The hydrogenase maturation factor HypA from a Nitrospinota bacterium poses two chemical problems at one site. An exposed β-strand needs hydrogen-bonding partners for its backbone, while nearby loops present aromatic rings and proline that call for a nonpolar cover. A 73-residue minibinder meets the first with strands and the second with two helices. All structures and binding outcomes here are computed, and none has been checked by experiment.

Target sequence: MHELAVAQSMMAVVMENAAANNAKKITRIELVVGKLAGVVPDALRFCFETLKEETIAKDAALIIHEVAATAHCATCNLEREVGLYDYFCPTCEGPVFPKGGDELNVKDIEIE

Starting binder: GRIVRVSTTIEIEDEFLRLIREALRLAVADPEAGRSDYRELREAIARGIYEDEDEGIALLRRLIERLERRLAQ

Structure prediction before any mutation:
Amino acid sequence: MHELAVAQSMMAVVMENAAANNAKKITRIELVVGKLAGVVPDALRFCFETLKEETIAKDAALIIHEVAATAHCATCNLEREVGLYDYFCPTCEGPVFPKGGDELNVKDIEIE
Amino acid sequence: GRIVRVSTTIEIEDEFLRLIREALRLAVADPEAGRSDYRELREAIARGIYEDEDEGIALLRRLIERLERRLAQ
Repeated sequence: MHELAVAQSMMAVVMENAAANNAKKITRIELVVGKLAGVVPDALRFCFETLKEETIAKDAALIIHEVAATAHCATCNLEREVGLYDYFCPTCEGPVFPKGGDELNVKDIEIE
Repeated sequence: GRIVRVSTTIEIEDEFLRLIREALRLAVADPEAGRSDYRELREAIARGIYEDEDEGIALLRRLIERLERRLAQ
């Protein structure tokens, strides 16, 4: 499970940016997490709640923007949303290559 | 409060997902890929999810290597 490692990396990025901007407090952290990034948002949130307790982010809201992925099946000429490990066309059973959904980034923080 | 734009990717290594996406790209691109290739890909993914991730990775690497050789010809 990498949600703890993801949360630790997120906190490092957030703290570096907060320090660079002379922040006294972090009130909001905005993440973008794709459906295909291999990260479960609820698990990530749980890890964040633990990691934030002794930091200037202890009262921060974590906002997770989930991003869907789509795939085009050329054989069936169909476009549909795809989920993690769900990479086969339901009609022809051929594999499809997803577009988007692999995002994993810190977008913004709000500081005081 | 002040909004600070961060726009920073969190880089976490996930070899299993990376190989799945690579195998998918190759299988979709290969005009000679057939149902047996698709079944092999599906089985490698299932093995890595439900049984042993390292085994899934090994199966994906073998499939990728075969598909790459075929496309290079």

Every replacement is in the binder. Each mutant is built on, and compared with, the incumbent, the best design so far.

## Mutant 1: Thr8Trp

Thr8, in the second strand, touches target Val13 and pairs its backbone with target Val106. With Thr8Trp, no change in affinity is predicted. The indole keeps both contacts and reaches target Ser9, apparently to little profit. Thr8 stays.

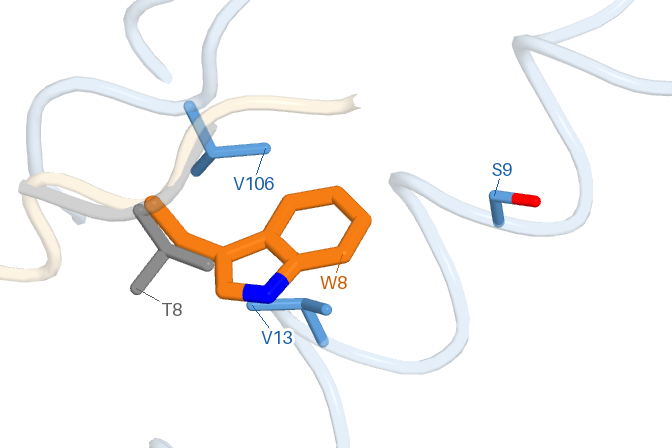
Thr8Trp beside target Ser9, Val13 and Val106, with the old side chain gray, the new one orange and target residues blue. These views use one predicted model apiece and draw its polar contacts as dashes; only those that persist from model to model count as bonds in the text.

## Mutant 2: Thr8Arg/Arg35Met

Thr8 changes again, along with Arg35 in the second helix, which forms a salt bridge with target Glu93. Modelled binding is on par with the incumbent's. Arg8 preserves threonine's contacts, while Met35 only grazes Glu93, suggesting that the salt bridge is dispensable. Neither replacement is kept.

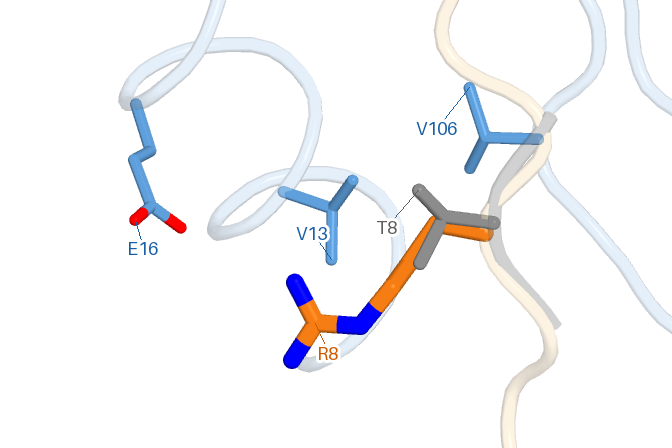
Thr8Arg with target Val13, Glu16 and Val106.

## Mutant 3: Ile10Tyr/Arg21Thr

Loop residue Ile10 rests against target Met10, Leu104 and Val106 and hydrogen-bonds to the Leu104 backbone. Arg21, in the first helix, forms a salt bridge with target Asp102. This mutant likely loses on binding by a wide margin and is discarded. No reliable bound structure emerges, so contacts cannot explain the loss, and neither replacement can be singled out.

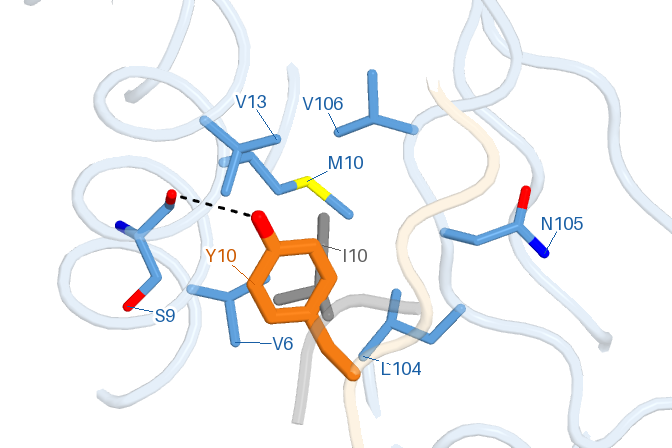
Ile10Tyr among target Val6, Met10, Leu104 and Val106.

## Mutant 4: Ser7Trp/Ile10Trp

Ser7 pairs its backbone with target Val106 and Lys107, and Ile10 sits between the target's helix and strand. With tryptophan at both, the design is expected to bind much like the incumbent, which stands. The backbone pairing survives. Trp7 touches target Val32 and Lys107, while Trp10 spreads to target Val6, Ser9, Leu31 and Asn105. Bulk at position 10 therefore seems an insufficient explanation for mutant 3.

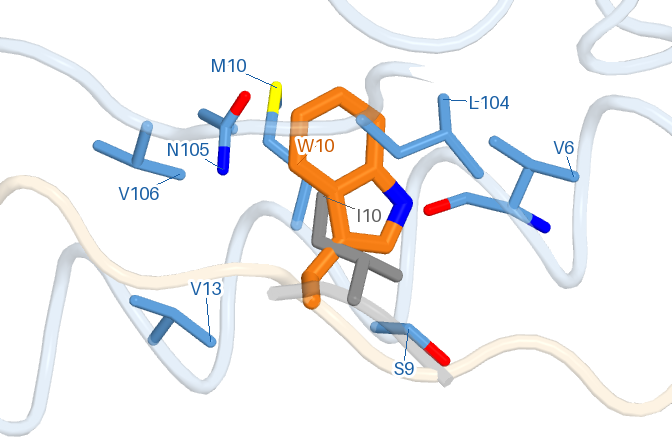
Ile10Trp among target Val6, Ser9, Met10, Leu104 and Asn105.

## Mutant 5: Ala27Tyr/Tyr38Phe

Ala27, in the first helix, is at the fringe of target Pro95, while Tyr38, in the second, lies against target Gly94 and Pro95. The prediction is a loss of affinity. Tyr27 now meets Pro95 and Phe38 adds target Phe88 and Glu93, but binder Leu24 loses Pro95. Two rings may crowd this loop, though their effects are not separated. Both replacements are dropped.

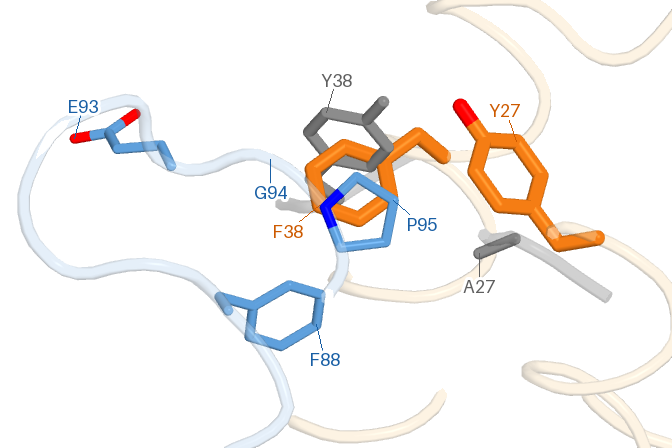
Tyr38Phe and Ala27Tyr around target Phe88, Glu93, Gly94 and Pro95.

## Mutant 6: Val6Pro/Ile10Val

Binder Val6, between the strands, touches target Asn17, Val106, Asp108 and Ile109 and hydrogen-bonds to the Lys107 backbone. Ile10 is shortened alongside it. Computed binding is about level with the incumbent's. Proline has no amide hydrogen to donate, and backbone bonds disappear at binder positions 6 through 8. New packing, including Pro6 on target Val13 and binder Ile12 on target Ala37, may compensate. The pair is not adopted.

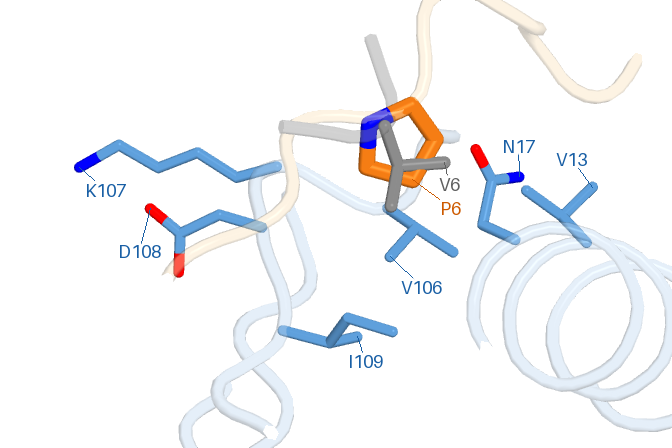
Val6Pro with target Val13, Asn17 and the strand from Val106 to Ile109.

## Mutant 7: Ala33Leu

Ala33, in the loop joining the helices, has no lasting contact with the target. Ala33Leu likely wins on binding and becomes the incumbent. Leucine reaches target Pro95, which binder Leu24 and Val28 relinquish, and Val28 gains target Phe97. A branched hydrocarbon suits proline's nonpolar ring, and covering it from this loop probably improves the fit.

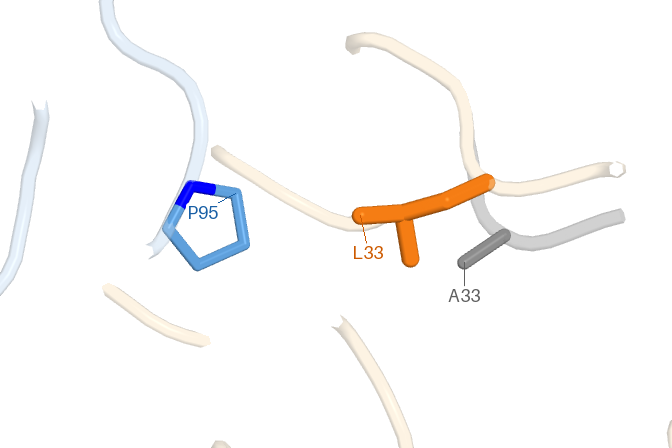
Ala33Leu beside target Pro95.

## Mutant 8: Ser7Glu

Ser7 holds target Val106 and Lys107 through its backbone alone. Swap in glutamate and predicted binding stays about the same. The backbone bonds persist, but the carboxylate forms no salt bridge with Lys107, which may be why the charge brings nothing. Ser7 remains.

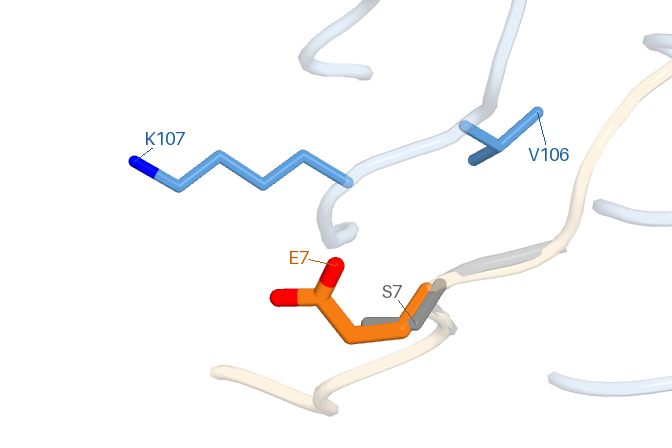
Ser7Glu opposite target Val106 and Lys107.

## Mutant 9: Tyr38Thr

In the incumbent, Tyr38 lies along target Glu93, Gly94 and Pro95. A gain of affinity is predicted for Tyr38Thr, which is carried forward. Threonine gives up all three contacts and touches target Phe88, while binder Leu17 settles against target Tyr85. With Leu33 already covering Pro95, a smaller side chain may let the helices seat more comfortably.

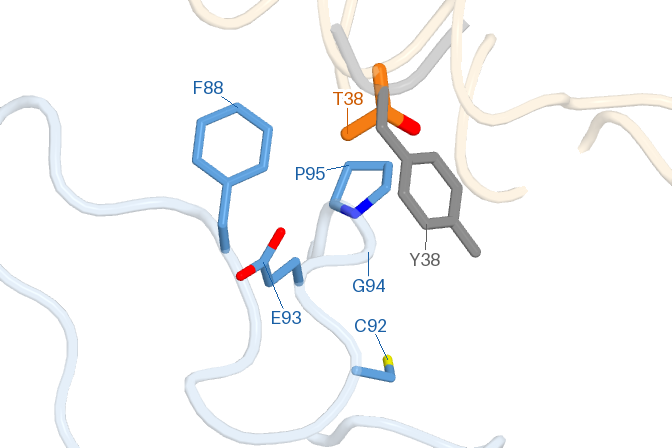
Tyr38Thr with target Phe88 and the loop from Cys92 to Pro95.

## Mutant 10: Ile3Thr/Ile49Ala

Ile3, in the first strand, lies against target Asp108 and Glu110, and Ile49, in the second helix, touches target Tyr85. Modelled binding is stronger, and the pair joins the incumbent. Thr3 retains only Asp108, while Ala49 still meets Tyr85. A polar residue may suit the acidic neighbors, or a methyl group may fit the ring better, but neither replacement is tested alone.

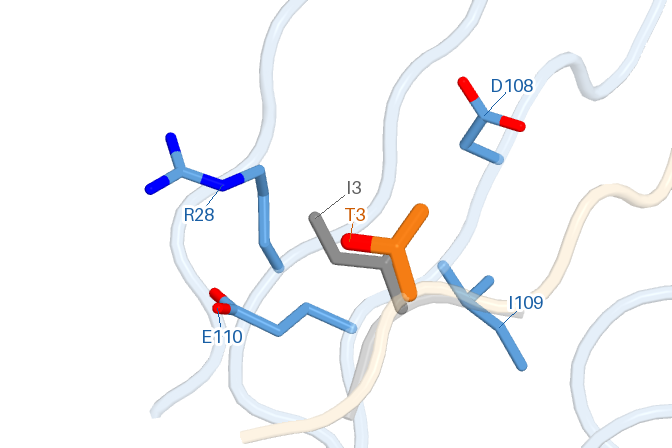
Ile3Thr with target Arg28, Asp108, Ile109 and Glu110.

## Mutant 11: Ile45Trp

Ile45, in the second helix, touches both Tyr85 and Phe88 of the target. Ile45Trp likely loses on binding and is set aside. The indole adds target Tyr87, but binder Leu17 and Ala49 leave Tyr85, and Leu33 leaves Pro95. The large ring probably shifts the helices at their neighbors' expense.

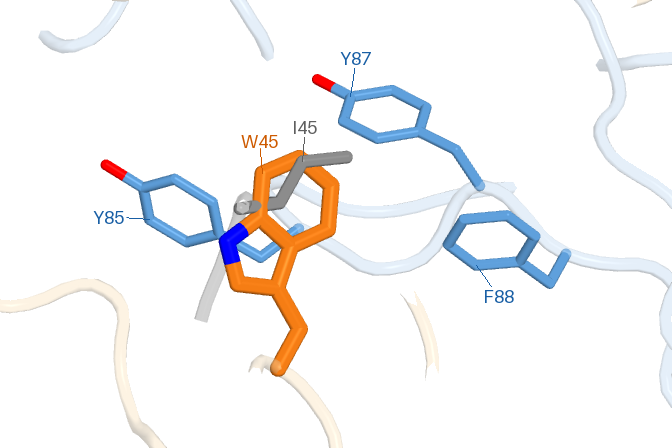
Ile45Trp with target Tyr85, Tyr87 and Phe88, the old binder laid onto the new pose.

## Mutant 12: Arg25Ala/Arg42Tyr

Arg25, in the first helix, rests on target Phe97, and Arg42, in the second, on target Phe88. Replace both and the design is expected to bind like the incumbent. Ala25 and Tyr42 touch the same rings, suggesting that neither contact needs a positive charge. The arginines stay.

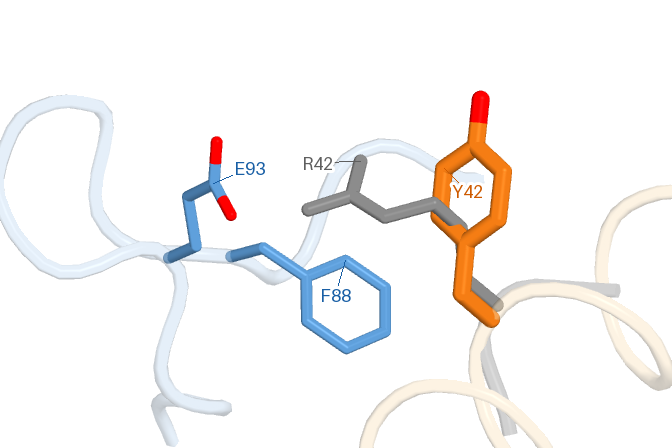
Arg42Tyr near target Phe88 and Glu93.

## Mutant 13: Thr9Asn

Thr9, in the second strand, only brushes target Leu104 and Asn105. No change in affinity is predicted for Thr9Asn. Asparagine is equally peripheral, as might be expected when one small polar residue replaces another. Thr9 is retained.

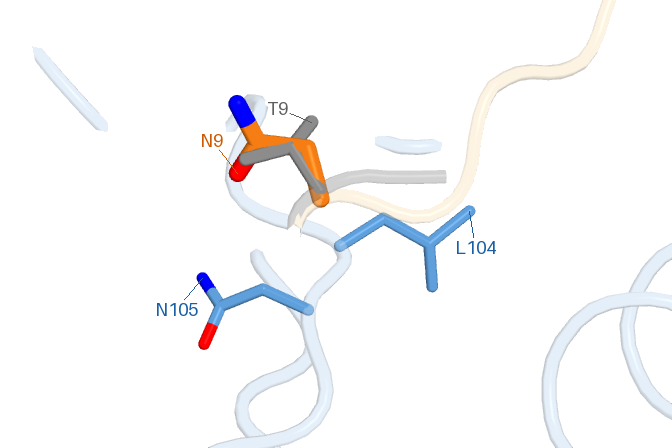
Thr9Asn beside target Leu104 and Asn105.

## Mutant 14: Ser7Asn

Ser7, backbone-paired with target Val106 and Lys107, now becomes asparagine. Computed binding is weaker than the incumbent's, so serine stays. The pairing is intact, and larger residues were tolerated here earlier, leaving no clear local cause. Farther away, binder Ile20 and Ile45 lose target Tyr85 and Leu33 loses target Pro95, which may account for the decline.

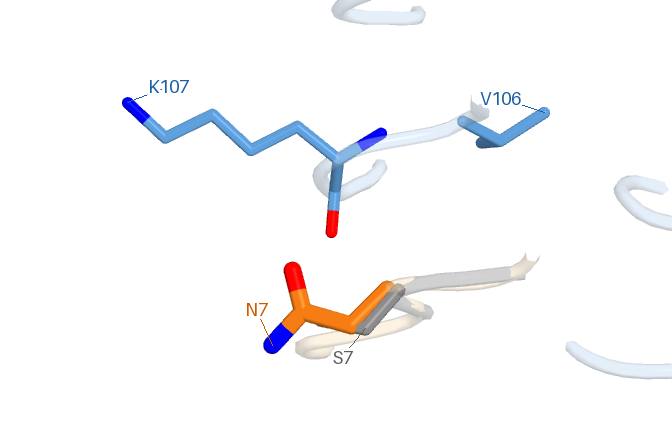
Ser7Asn opposite target Val106 and Lys107.

## Mutant 15: Arg25Gly

Arg25, lying on target Phe97, has its side chain removed altogether. Arg25Gly likely ties on binding and is not kept. Glycine scarcely reaches the ring, so this contact appears to contribute little, in agreement with mutant 12.

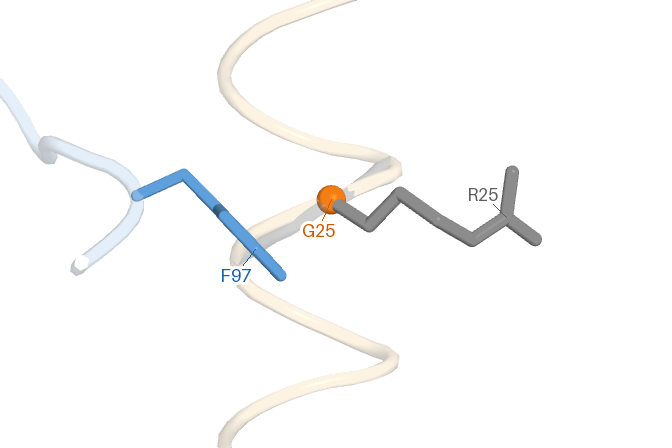
Arg25Gly beside target Phe97.

## Mutant 16: Arg2Val

Arg2, in the first strand, hydrogen-bonds to the backbone of target Asn21 and both touches and backbone-pairs with target Ile111. With Arg2Val, expected binding is much the same. Only the Ile111 backbone pairing remains, implying that the arginine side chain is optional. The incumbent stands.

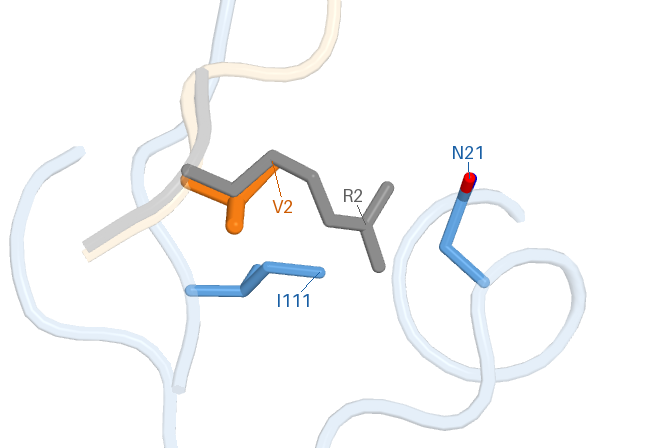
Arg2Val with target Asn21 and Ile111.

## What the site asks of a binder

The best design is mutant 10, carrying Ile3Thr/Ala33Leu/Tyr38Thr/Ile49Ala, and it is predicted to bind far better than the starting binder.

Final binder: GRTVRVSTTIEIEDEFLRLIREALRLAVADPELGRSDTRELREAIARGAYEDEDEGIALLRRLIERLERRLAQ

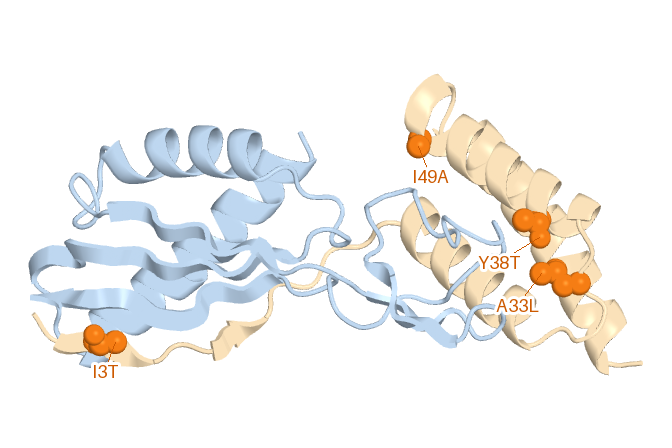
The final complex, with the target pale blue, the binder pale orange and side chains that differ from the start as orange spheres.

The predictions favor a binder whose backbone, at positions 2, 4, 6 to 8 and 10, pairs with the target strand from Leu104 to Ile111, with nonpolar residues at 4, 6, 10 and 12 packing alongside. Extra bulk or charge at 7 and 8 brings no evident benefit. The side chains at 2, 9, 25, 35 and 42 appear negotiable.

On the target's loops, the predictions favor a close hydrophobic fit. Binder Phe16, Leu17, Ile20, Leu24, Leu41 and Ile45 cover target Tyr85, Tyr87 and Phe88, while Val28 meets target Phe97. Leucine at 33, over target Pro95, and a small threonine at 38 each improve modelled binding, as do Thr3 and Ala49 together. The changes to avoid are Ile45Trp, Ser7Asn and the pairs Ala27Tyr/Tyr38Phe and, above all, Ile10Tyr/Arg21Thr. At this site, a side chain that touches more of the target is a poor guide to predicted affinity unless its neighbors keep their places.